User: A tryptophan on a helix, amid leucines and isoleucines, marks the site I am looking at on a bacterial Fido domain-containing protein. The binder is an antibody Fv.

Target: MELKNMIDDFDYWQKNKTFSILEIAARLHHRAVHIHPFRNGNGRWARMIANIYLKQNGKLPTKWDDTSLSHESSARASYIQALKEADCGDVTKLIALQSVSYEIIER

Starting design: VH: EVQLQQSGTVLARPGASVKMSCEASGYEFGMDLVHWVKQRPGQGLEWIGAIHIYFNYTSYIQKFKGKAKLTAVTSTTSVYMELSSLTNEDSAVYYCTLEVFEPNTMYWGQGTLVTVSA VL: EIVLTQSPVTLSVTPGDSVSLSCRASRDVGGDLHWFQQTSHESPRLLIKYATTLESGIPSRFSGSGSGTDFTLSINSVETEDFGMYFCQQLFGEVHTFGGGTKLEIK

Computed backbone of the complex, before any changes:
Amino acid sequence: MELKNMIDDFDYWQKNKTFSILEIAARLHHRAVHIHPFRNGNGRWARMIANIYLKQNGKLPTKWDDTSLSHESSARASYIQALKEADCGDVTKLIALQSVSYEIIER
Amino acid sequence: EVQLQQSGTVLARPGASVKMSCEASGYEFGMDLVHWVKQRPGQGLEWIGAIHIYFNYTSYIQKFKGKAKLTAVTSTTSVYMELSSLTNEDSAVYYCTLEVFEPNTMYWGQGTLVTVSA
Amino acid sequence: EIVLTQSPVTLSVTPGDSVSLSCRASRDVGGDLHWFQQTSHESPRLLIKYATTLESGIPSRFSGSGSGTDFTLSINSVETEDFGMYFCQQLFGEVHTFGGGTKLEIK
Repeated sequence: MELKNMIDDFDYWQKNKTFSILEIAARLHHRAVHIHPFRNGNGRWARMIANIYLKQNGKLPTKWDDTSLSHESSARASYIQALKEADCGDVTKLIALQSVSYEIIER
Repeated sequence: EVQLQQSGTVLARPGASVKMSCEASGYEFGMDLVHWVKQRPGQGLEWIGAIHIYFNYTSYIQKFKGKAKLTAVTSTTSVYMELSSLTNEDSAVYYCTLEVFEPNTMYWGQGTLVTVSA
Repeated sequence: EIVLTQSPVTLSVTPGDSVSLSCRASRDVGGDLHWFQQTSHESPRLLIKYATTLESGIPSRFSGSGSGTDFTLSINSVETEDFGMYFCQQLFGEVHTFGGGTKLEIK
């Protein structure tokens, strides 16, 4: 149910251009983490599908420090806080975290 | 119940190409990942690549870039792998495996045997 | 690309023994590691997901531990059906390599 609702909403946002590409990515990310909040791979999967969406829409993928996010760290604390703010409808911090990208050649 | 049915055994000559299929039944729409795995006789498992069904997005280990090509038909639950420029080193069983997000699990196909002989 | 080193290569035991199988990653993969069993020439089956979570239907004598680079699969009181090959797989990033495997055989 929650997964299907997420997919239906994601389809709607894309079709209707309800939000910017960066905001859609953040909302997809947040919804995926919210469905299963445990440390059973949901963060990895959520970050992966958000990055696929970004790449397919001409944006740079987010360079996540997955190692730091898997352990207690300031990076993990910031990530969790961004997700808590998204729970209340404010994806601004999550968008900011997603906008951190590393370019080697073309940028 | 989810089941993965793979296409049948292939006997091929060096230099040819082969396209094999992996069809999921009992699988509901989702954002899941299909991996392809090679196993030569008496050897371990070798990860080839994966395709994300919803996005039709592929990733490959370096060894298989340009060698393997993964595709999916977005209107069905079928995934394909094409191997090109076959050599004796490509003789193996090839598995597809479906990584499902919810419930968090993996399903394996029965494997496709490919034999390359001169 | 991340290398997984499994040890020992072969482990010979008597039914009833308790054993531990090692998988070491060339870099920190967090908890993104699965364990598989392959008996005879059948398809592998998932035993442990995300380092520590027992897959549904797998006997409780199997357990997994570790995070980061060092992971262990434990089997309490090996049964005759447990003999076969055991593989670890990491799911960090987009490339999901396997270890070389450990053969568990009857002494």

How should I read your answers?

Reply: Every structure and outcome here is a computer prediction, not a measurement. H: and L: mark the antibody's heavy and light chains, while unprefixed residues, such as that tryptophan, W45, belong to the target. Numbering is sequential along each chain. Each candidate is built on the running best, initially the starting design, and compared with it.

User: H:Y57 lies against I52 and hydrogen-bonds to K55, while L:Y50 rests on loop residues N40 and G41. What do H:Y57L and L:Y50W do?

Reply: The modelled interaction gets much weaker, and no reliable pose emerges. Leucine cannot make the hydrogen bond, and tryptophan may crowd the loop, but either could be responsible.

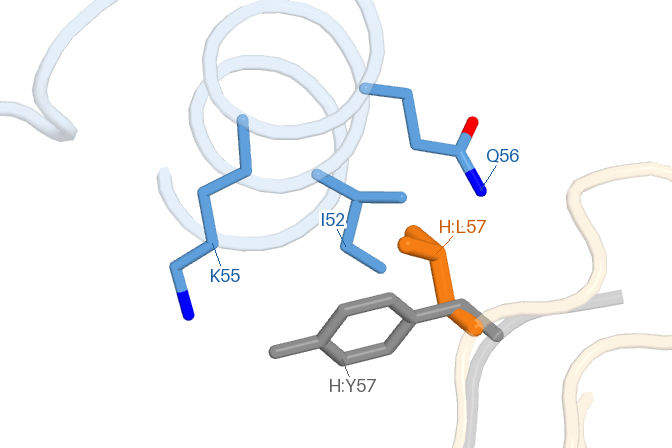
H:Y57L near I52, K55 and Q56, overlaid on the earlier pose, with the old side chain gray, the new one orange and target residues blue. Here and below, any dashes link polar atoms that lie close in one sampled model; some don't hold up in repeat predictions, and the text doesn't count them.

User: What about H:M31F with H:Y54K? The methionine contacts I7 and its backbone bonds to W45; the tyrosine meets F10 and hydrogen-bonds to D11.

Reply: The pair is predicted to be very harmful, leaving the placement uncertain. Lysine might pair with D11, but probably covers F10 poorly, and a rigid phenylalanine may not fit where methionine does.

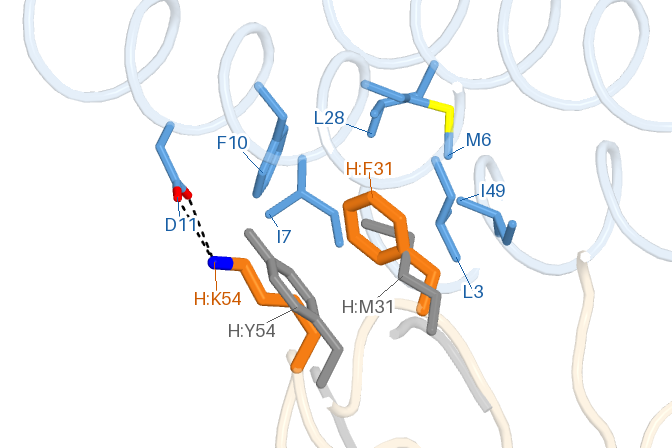
H:M31F and H:Y54K near I7, F10 and D11.

User: H:F55, in CDR-H2, nestles among F10, I49, I52, Y53 and Q56, its backbone bonding to Q56. Suppose H:F55W comes with H:Y54Q, replacing the ring beside F10 and D11.

Reply: Predicted binding falls sharply, with no trustworthy pose. Tryptophan may be too large for that pocket, and glutamine offers F10 no aromatic face.

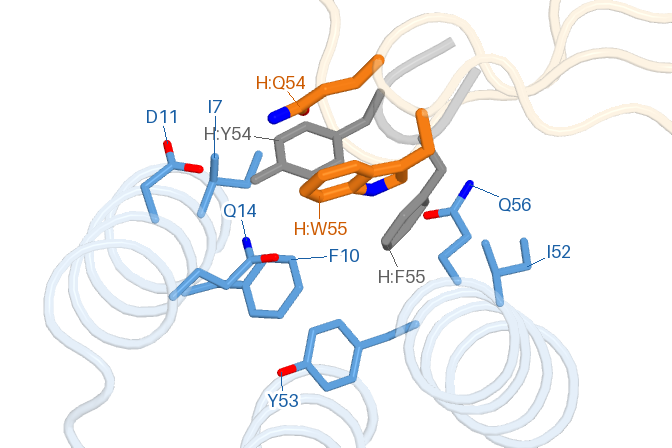
H:F55W and H:Y54Q overlaid on the earlier pose near F10, D11, I52 and Y53.

User: H:F101, in CDR-H3, sits against L3, I35 and W45. How does H:F101R fare alongside H:M31I, at the contact with I7 and W45?

Reply: Here the modelled interaction is far weaker, and the antibody finds no convincing position. A charge among those nonpolar side chains is plausibly costly, though the branched isoleucine could contribute.

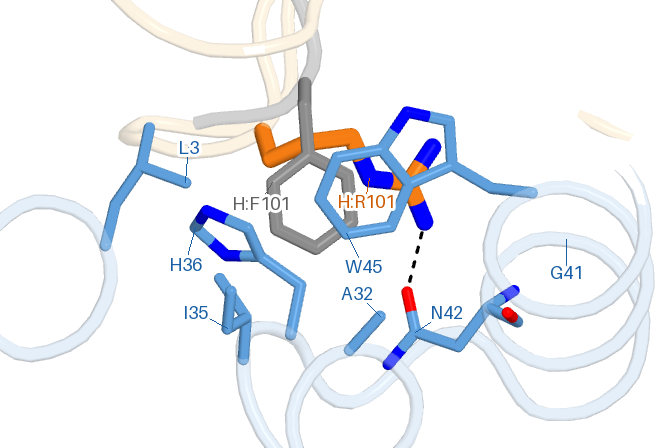
H:F101R near L3, I35 and W45.

User: Take H:F55S, in the pocket by F10 and I49, with L:L91D, where leucine only grazes R44.

Reply: Together they are predicted to do great harm. No dependable pose shows whether aspartate reaches R44, and serine would presumably leave the hydrophobic pocket mostly empty.

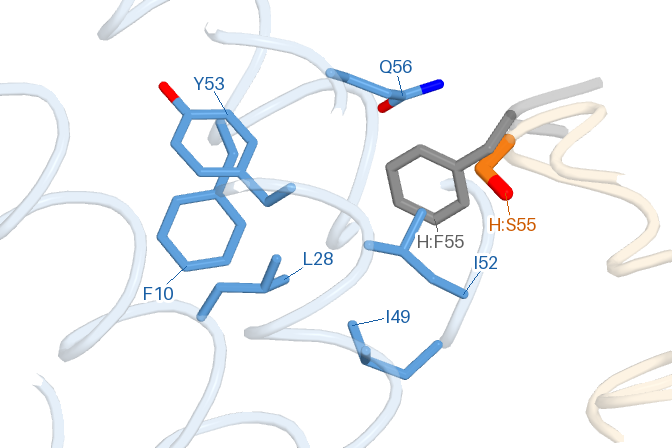
H:F55S near F10, I49, I52 and Y53.

User: L:E94, in CDR-L3, forms a salt bridge with K55. What happens with L:E94G alone?

Reply: That single mutation makes the modelled interaction much weaker and the pose unreliable. Losing the charge pair is the likely cause, although glycine may also loosen the loop.

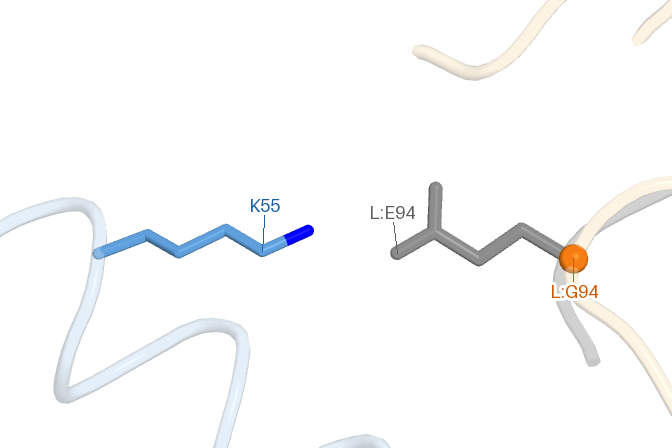
L:E94G overlaid on the earlier pose beside K55.

User: And H:Y54A plus H:F55G, at the rings that contact F10, D11 and the neighboring pocket?

Reply: They are predicted to be severely harmful, with no settled pose. Such small residues probably cannot replace the rings' packing, and the side-chain bond to D11 becomes impossible.

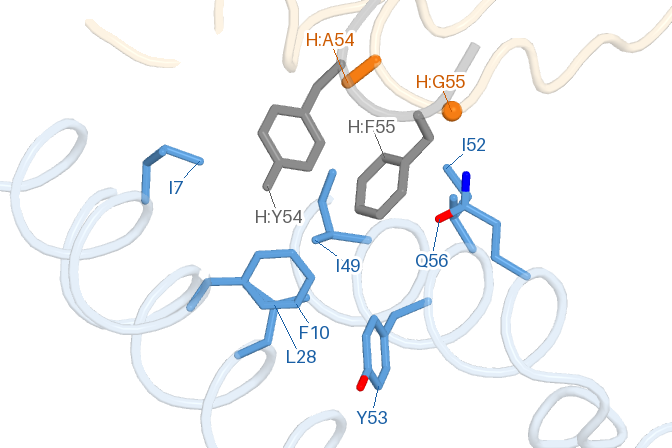
H:Y54A and H:F55G near F10, I49, I52 and Y53.

User: H:P103 has no consistent target contact, and L:F92 leans on D66. What comes of H:P103E with L:F92T?

Reply: The modelled interaction gets stronger, so this candidate becomes the running best. Neither new residue holds a steady contact, but H:E102 now meets L3. Removing proline may let CDR-H3 shift, or a phenyl ring may be a poor neighbor for acidic D66; the contacts do not settle it.

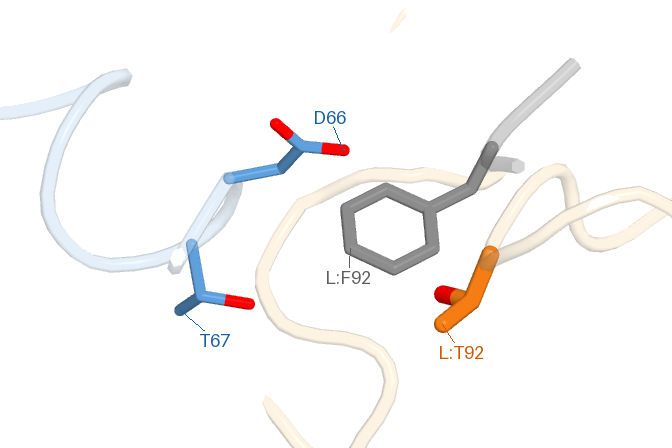
L:F92T near D66 and T67.

User: On that background, consider H:L33R and H:Y57T. The leucine touches M48, and the tyrosine touches I52 and bonds to K55.

Reply: Expect a much weaker interaction, without a credible pose. Arginine brings charge to a nonpolar contact, while threonine is probably too short to stand in for tyrosine.

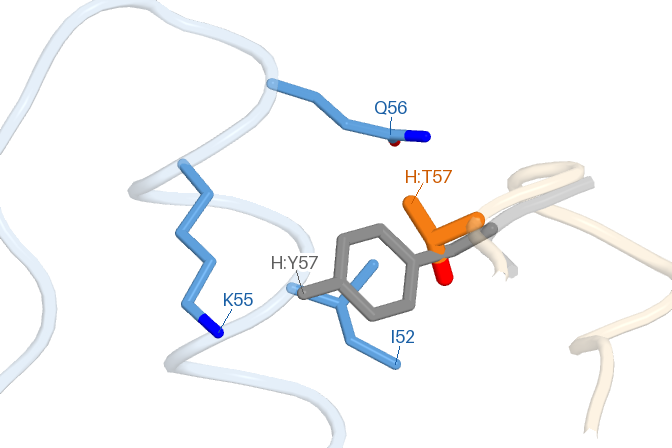
H:Y57T overlaid on the earlier pose near I52, K55 and Q56.

User: H:G30, in CDR-H1, makes no lasting contact with the target. What does H:G30K do?

Reply: It is predicted to be helpful and joins H:P103E and L:F92T in the running best. The lysine lies against L3, presumably through its hydrocarbon stem. H:F29 lets go of L3, K4 and I7, while H:M31 gains F10, H:L33 gains W45 and H:H52 gains I49. The benefit may therefore come partly from the loop settling differently.

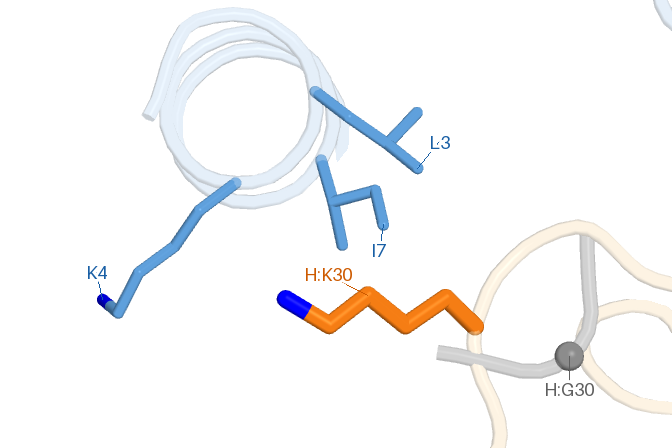
H:G30K near L3, K4 and I7.

User: What about H:F55V by itself, in the pocket lined by F10, I49, I52 and Y53?

Reply: The modelled interaction weakens drastically, and no pose is dependable. Valine is hydrophobic too, so the pocket seems to need phenylalanine's reach and flat shape as well.

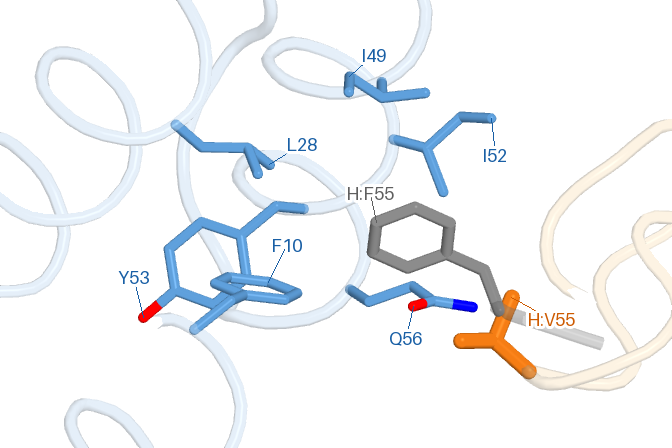
H:F55V overlaid on the earlier pose near F10, I49, I52 and Y53.

User: H:K30 now contacts L3, and H:E103 just brushes R39. Suppose H:K30G and H:E103P restore the original residues.

Reply: The reversal is predicted to be harmful. Glycine only skims I7, proline has no steady partner, and H:L33 loses W45, though H:F101 picks up H36. This fits the earlier gain from lysine, but leaves the glutamate's own value unclear.

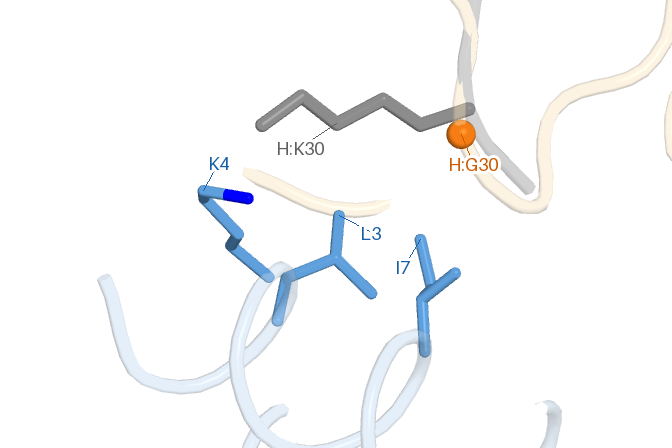
H:K30G near L3, K4 and I7.

User: How about H:F55Y in the F10 pocket, with H:F101L at the contact with L3, I35 and W45?

Reply: This candidate's modelled interaction is far weaker. Tyrosine keeps the pocket contacts and bonds to the backbone of I49, but the bond to Q56 goes. Leucine touches N42 and W45, missing L3 and I35. Nearby, H:K30 loses L3, and H:L33 and H:H52 shift toward M48. The smaller side chain may fail to span its patch, though the added hydroxyl could also matter.

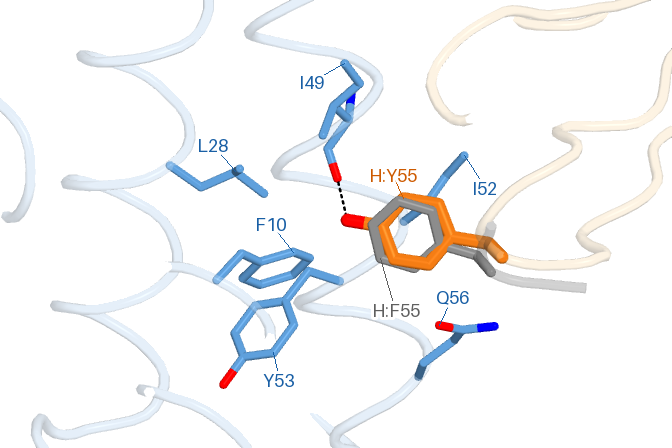
H:F55Y near F10, I49, I52, Y53 and Q56.

User: H:E99 forms a salt bridge with R44 and rests on W45, while H:Y57 contacts I52 and Q56 and bonds to K55. What of H:E99D with H:Y57T?

Reply: A large loss of binding is predicted. Aspartate holds no steady contact, and threonine scarcely reaches I52 and Q56. H:K30 also loses L3, and H:L33 loses W45. Both replacements look too short, so keeping a charge or a hydroxyl is apparently not enough.

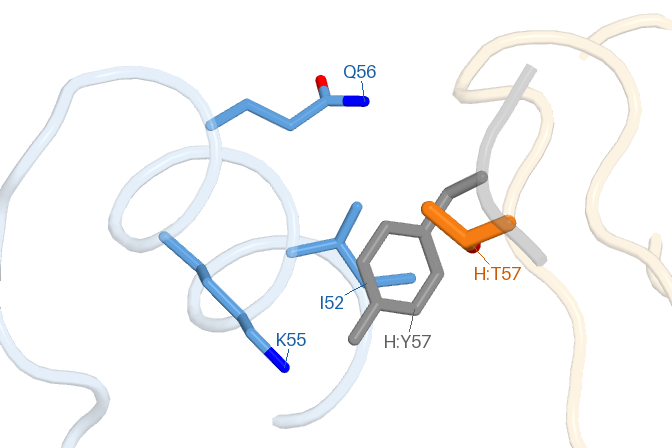
H:Y57T near I52, K55 and Q56.

User: What if H:F55Y, in the same pocket, comes with L:T92V, where threonine lightly touches D66?

Reply: The modelled interaction gets weaker. Tyrosine keeps the pocket contacts and the Q56 bond, and again bonds to the I49 backbone. Valine has no stable contact, and H:F101 trades I35 for H36. Burying a hydroxyl may cost more than its bond repays. The milder drop hints that H:F101L contributes to the other H:F55Y candidate's loss, but neither isolates the tyrosine.

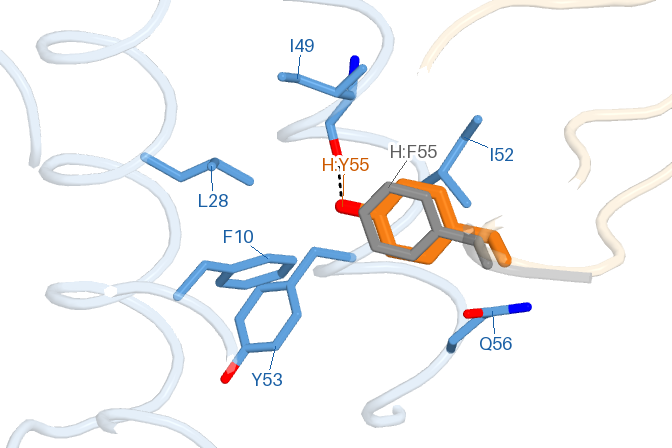
H:F55Y among F10, I49, I52, Y53 and Q56.

User: Which design comes out best overall?

Reply: The one carrying H:G30K, H:P103E and L:F92T. Its modelled interaction is far stronger than the starting design's, and its interface is confidently predicted.

Final design: VH: EVQLQQSGTVLARPGASVKMSCEASGYEFKMDLVHWVKQRPGQGLEWIGAIHIYFNYTSYIQKFKGKAKLTAVTSTTSVYMELSSLTNEDSAVYYCTLEVFEENTMYWGQGTLVTVSA VL: EIVLTQSPVTLSVTPGDSVSLSCRASRDVGGDLHWFQQTSHESPRLLIKYATTLESGIPSRFSGSGSGTDFTLSINSVETEDFGMYFCQQLTGEVHTFGGGTKLEIK

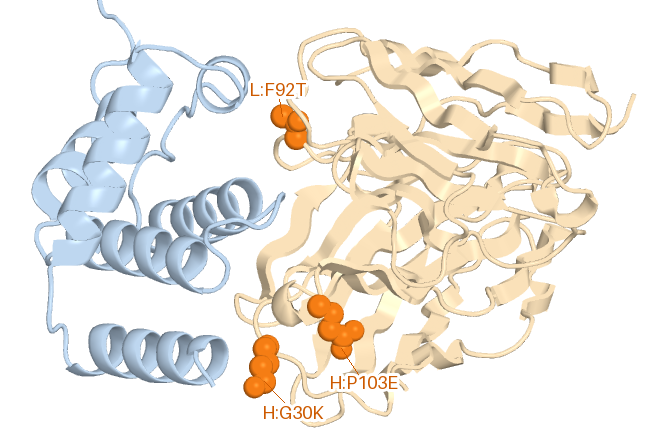
The whole final complex, with the target pale blue, the binder pale orange and side chains that differ from the start as orange spheres.

User: So what does this target want from a binder?

Reply: The predictions favor a hydrophobic center flanked by well-placed polar partners. The clearest evidence, from single mutations, supports H:F55 in the pocket of F10, I49, I52 and Y53, acidic L:E94 opposite K55, and H:K30 rather than glycine beside L3.

Paired mutations suggest, less firmly, keeping aromatic H:F101 across L3, I35 and W45, flexible H:M31 by I7, and nonpolar H:L33 on W45. They also support tyrosines that both pack and hydrogen-bond: H:Y54 at F10 and D11, H:Y57 at I52 and K55, and L:Y50 at N40, G41 and R44. H:E99 seems to need glutamate's length to reach R44. H:E103 and L:T92 are favored together, with no clear contact to explain why.

The predictions argue against putting charges on the nonpolar patches, shortening side chains that reach K55 or R44, and replacing H:F55 with anything smaller, bulkier or more polar.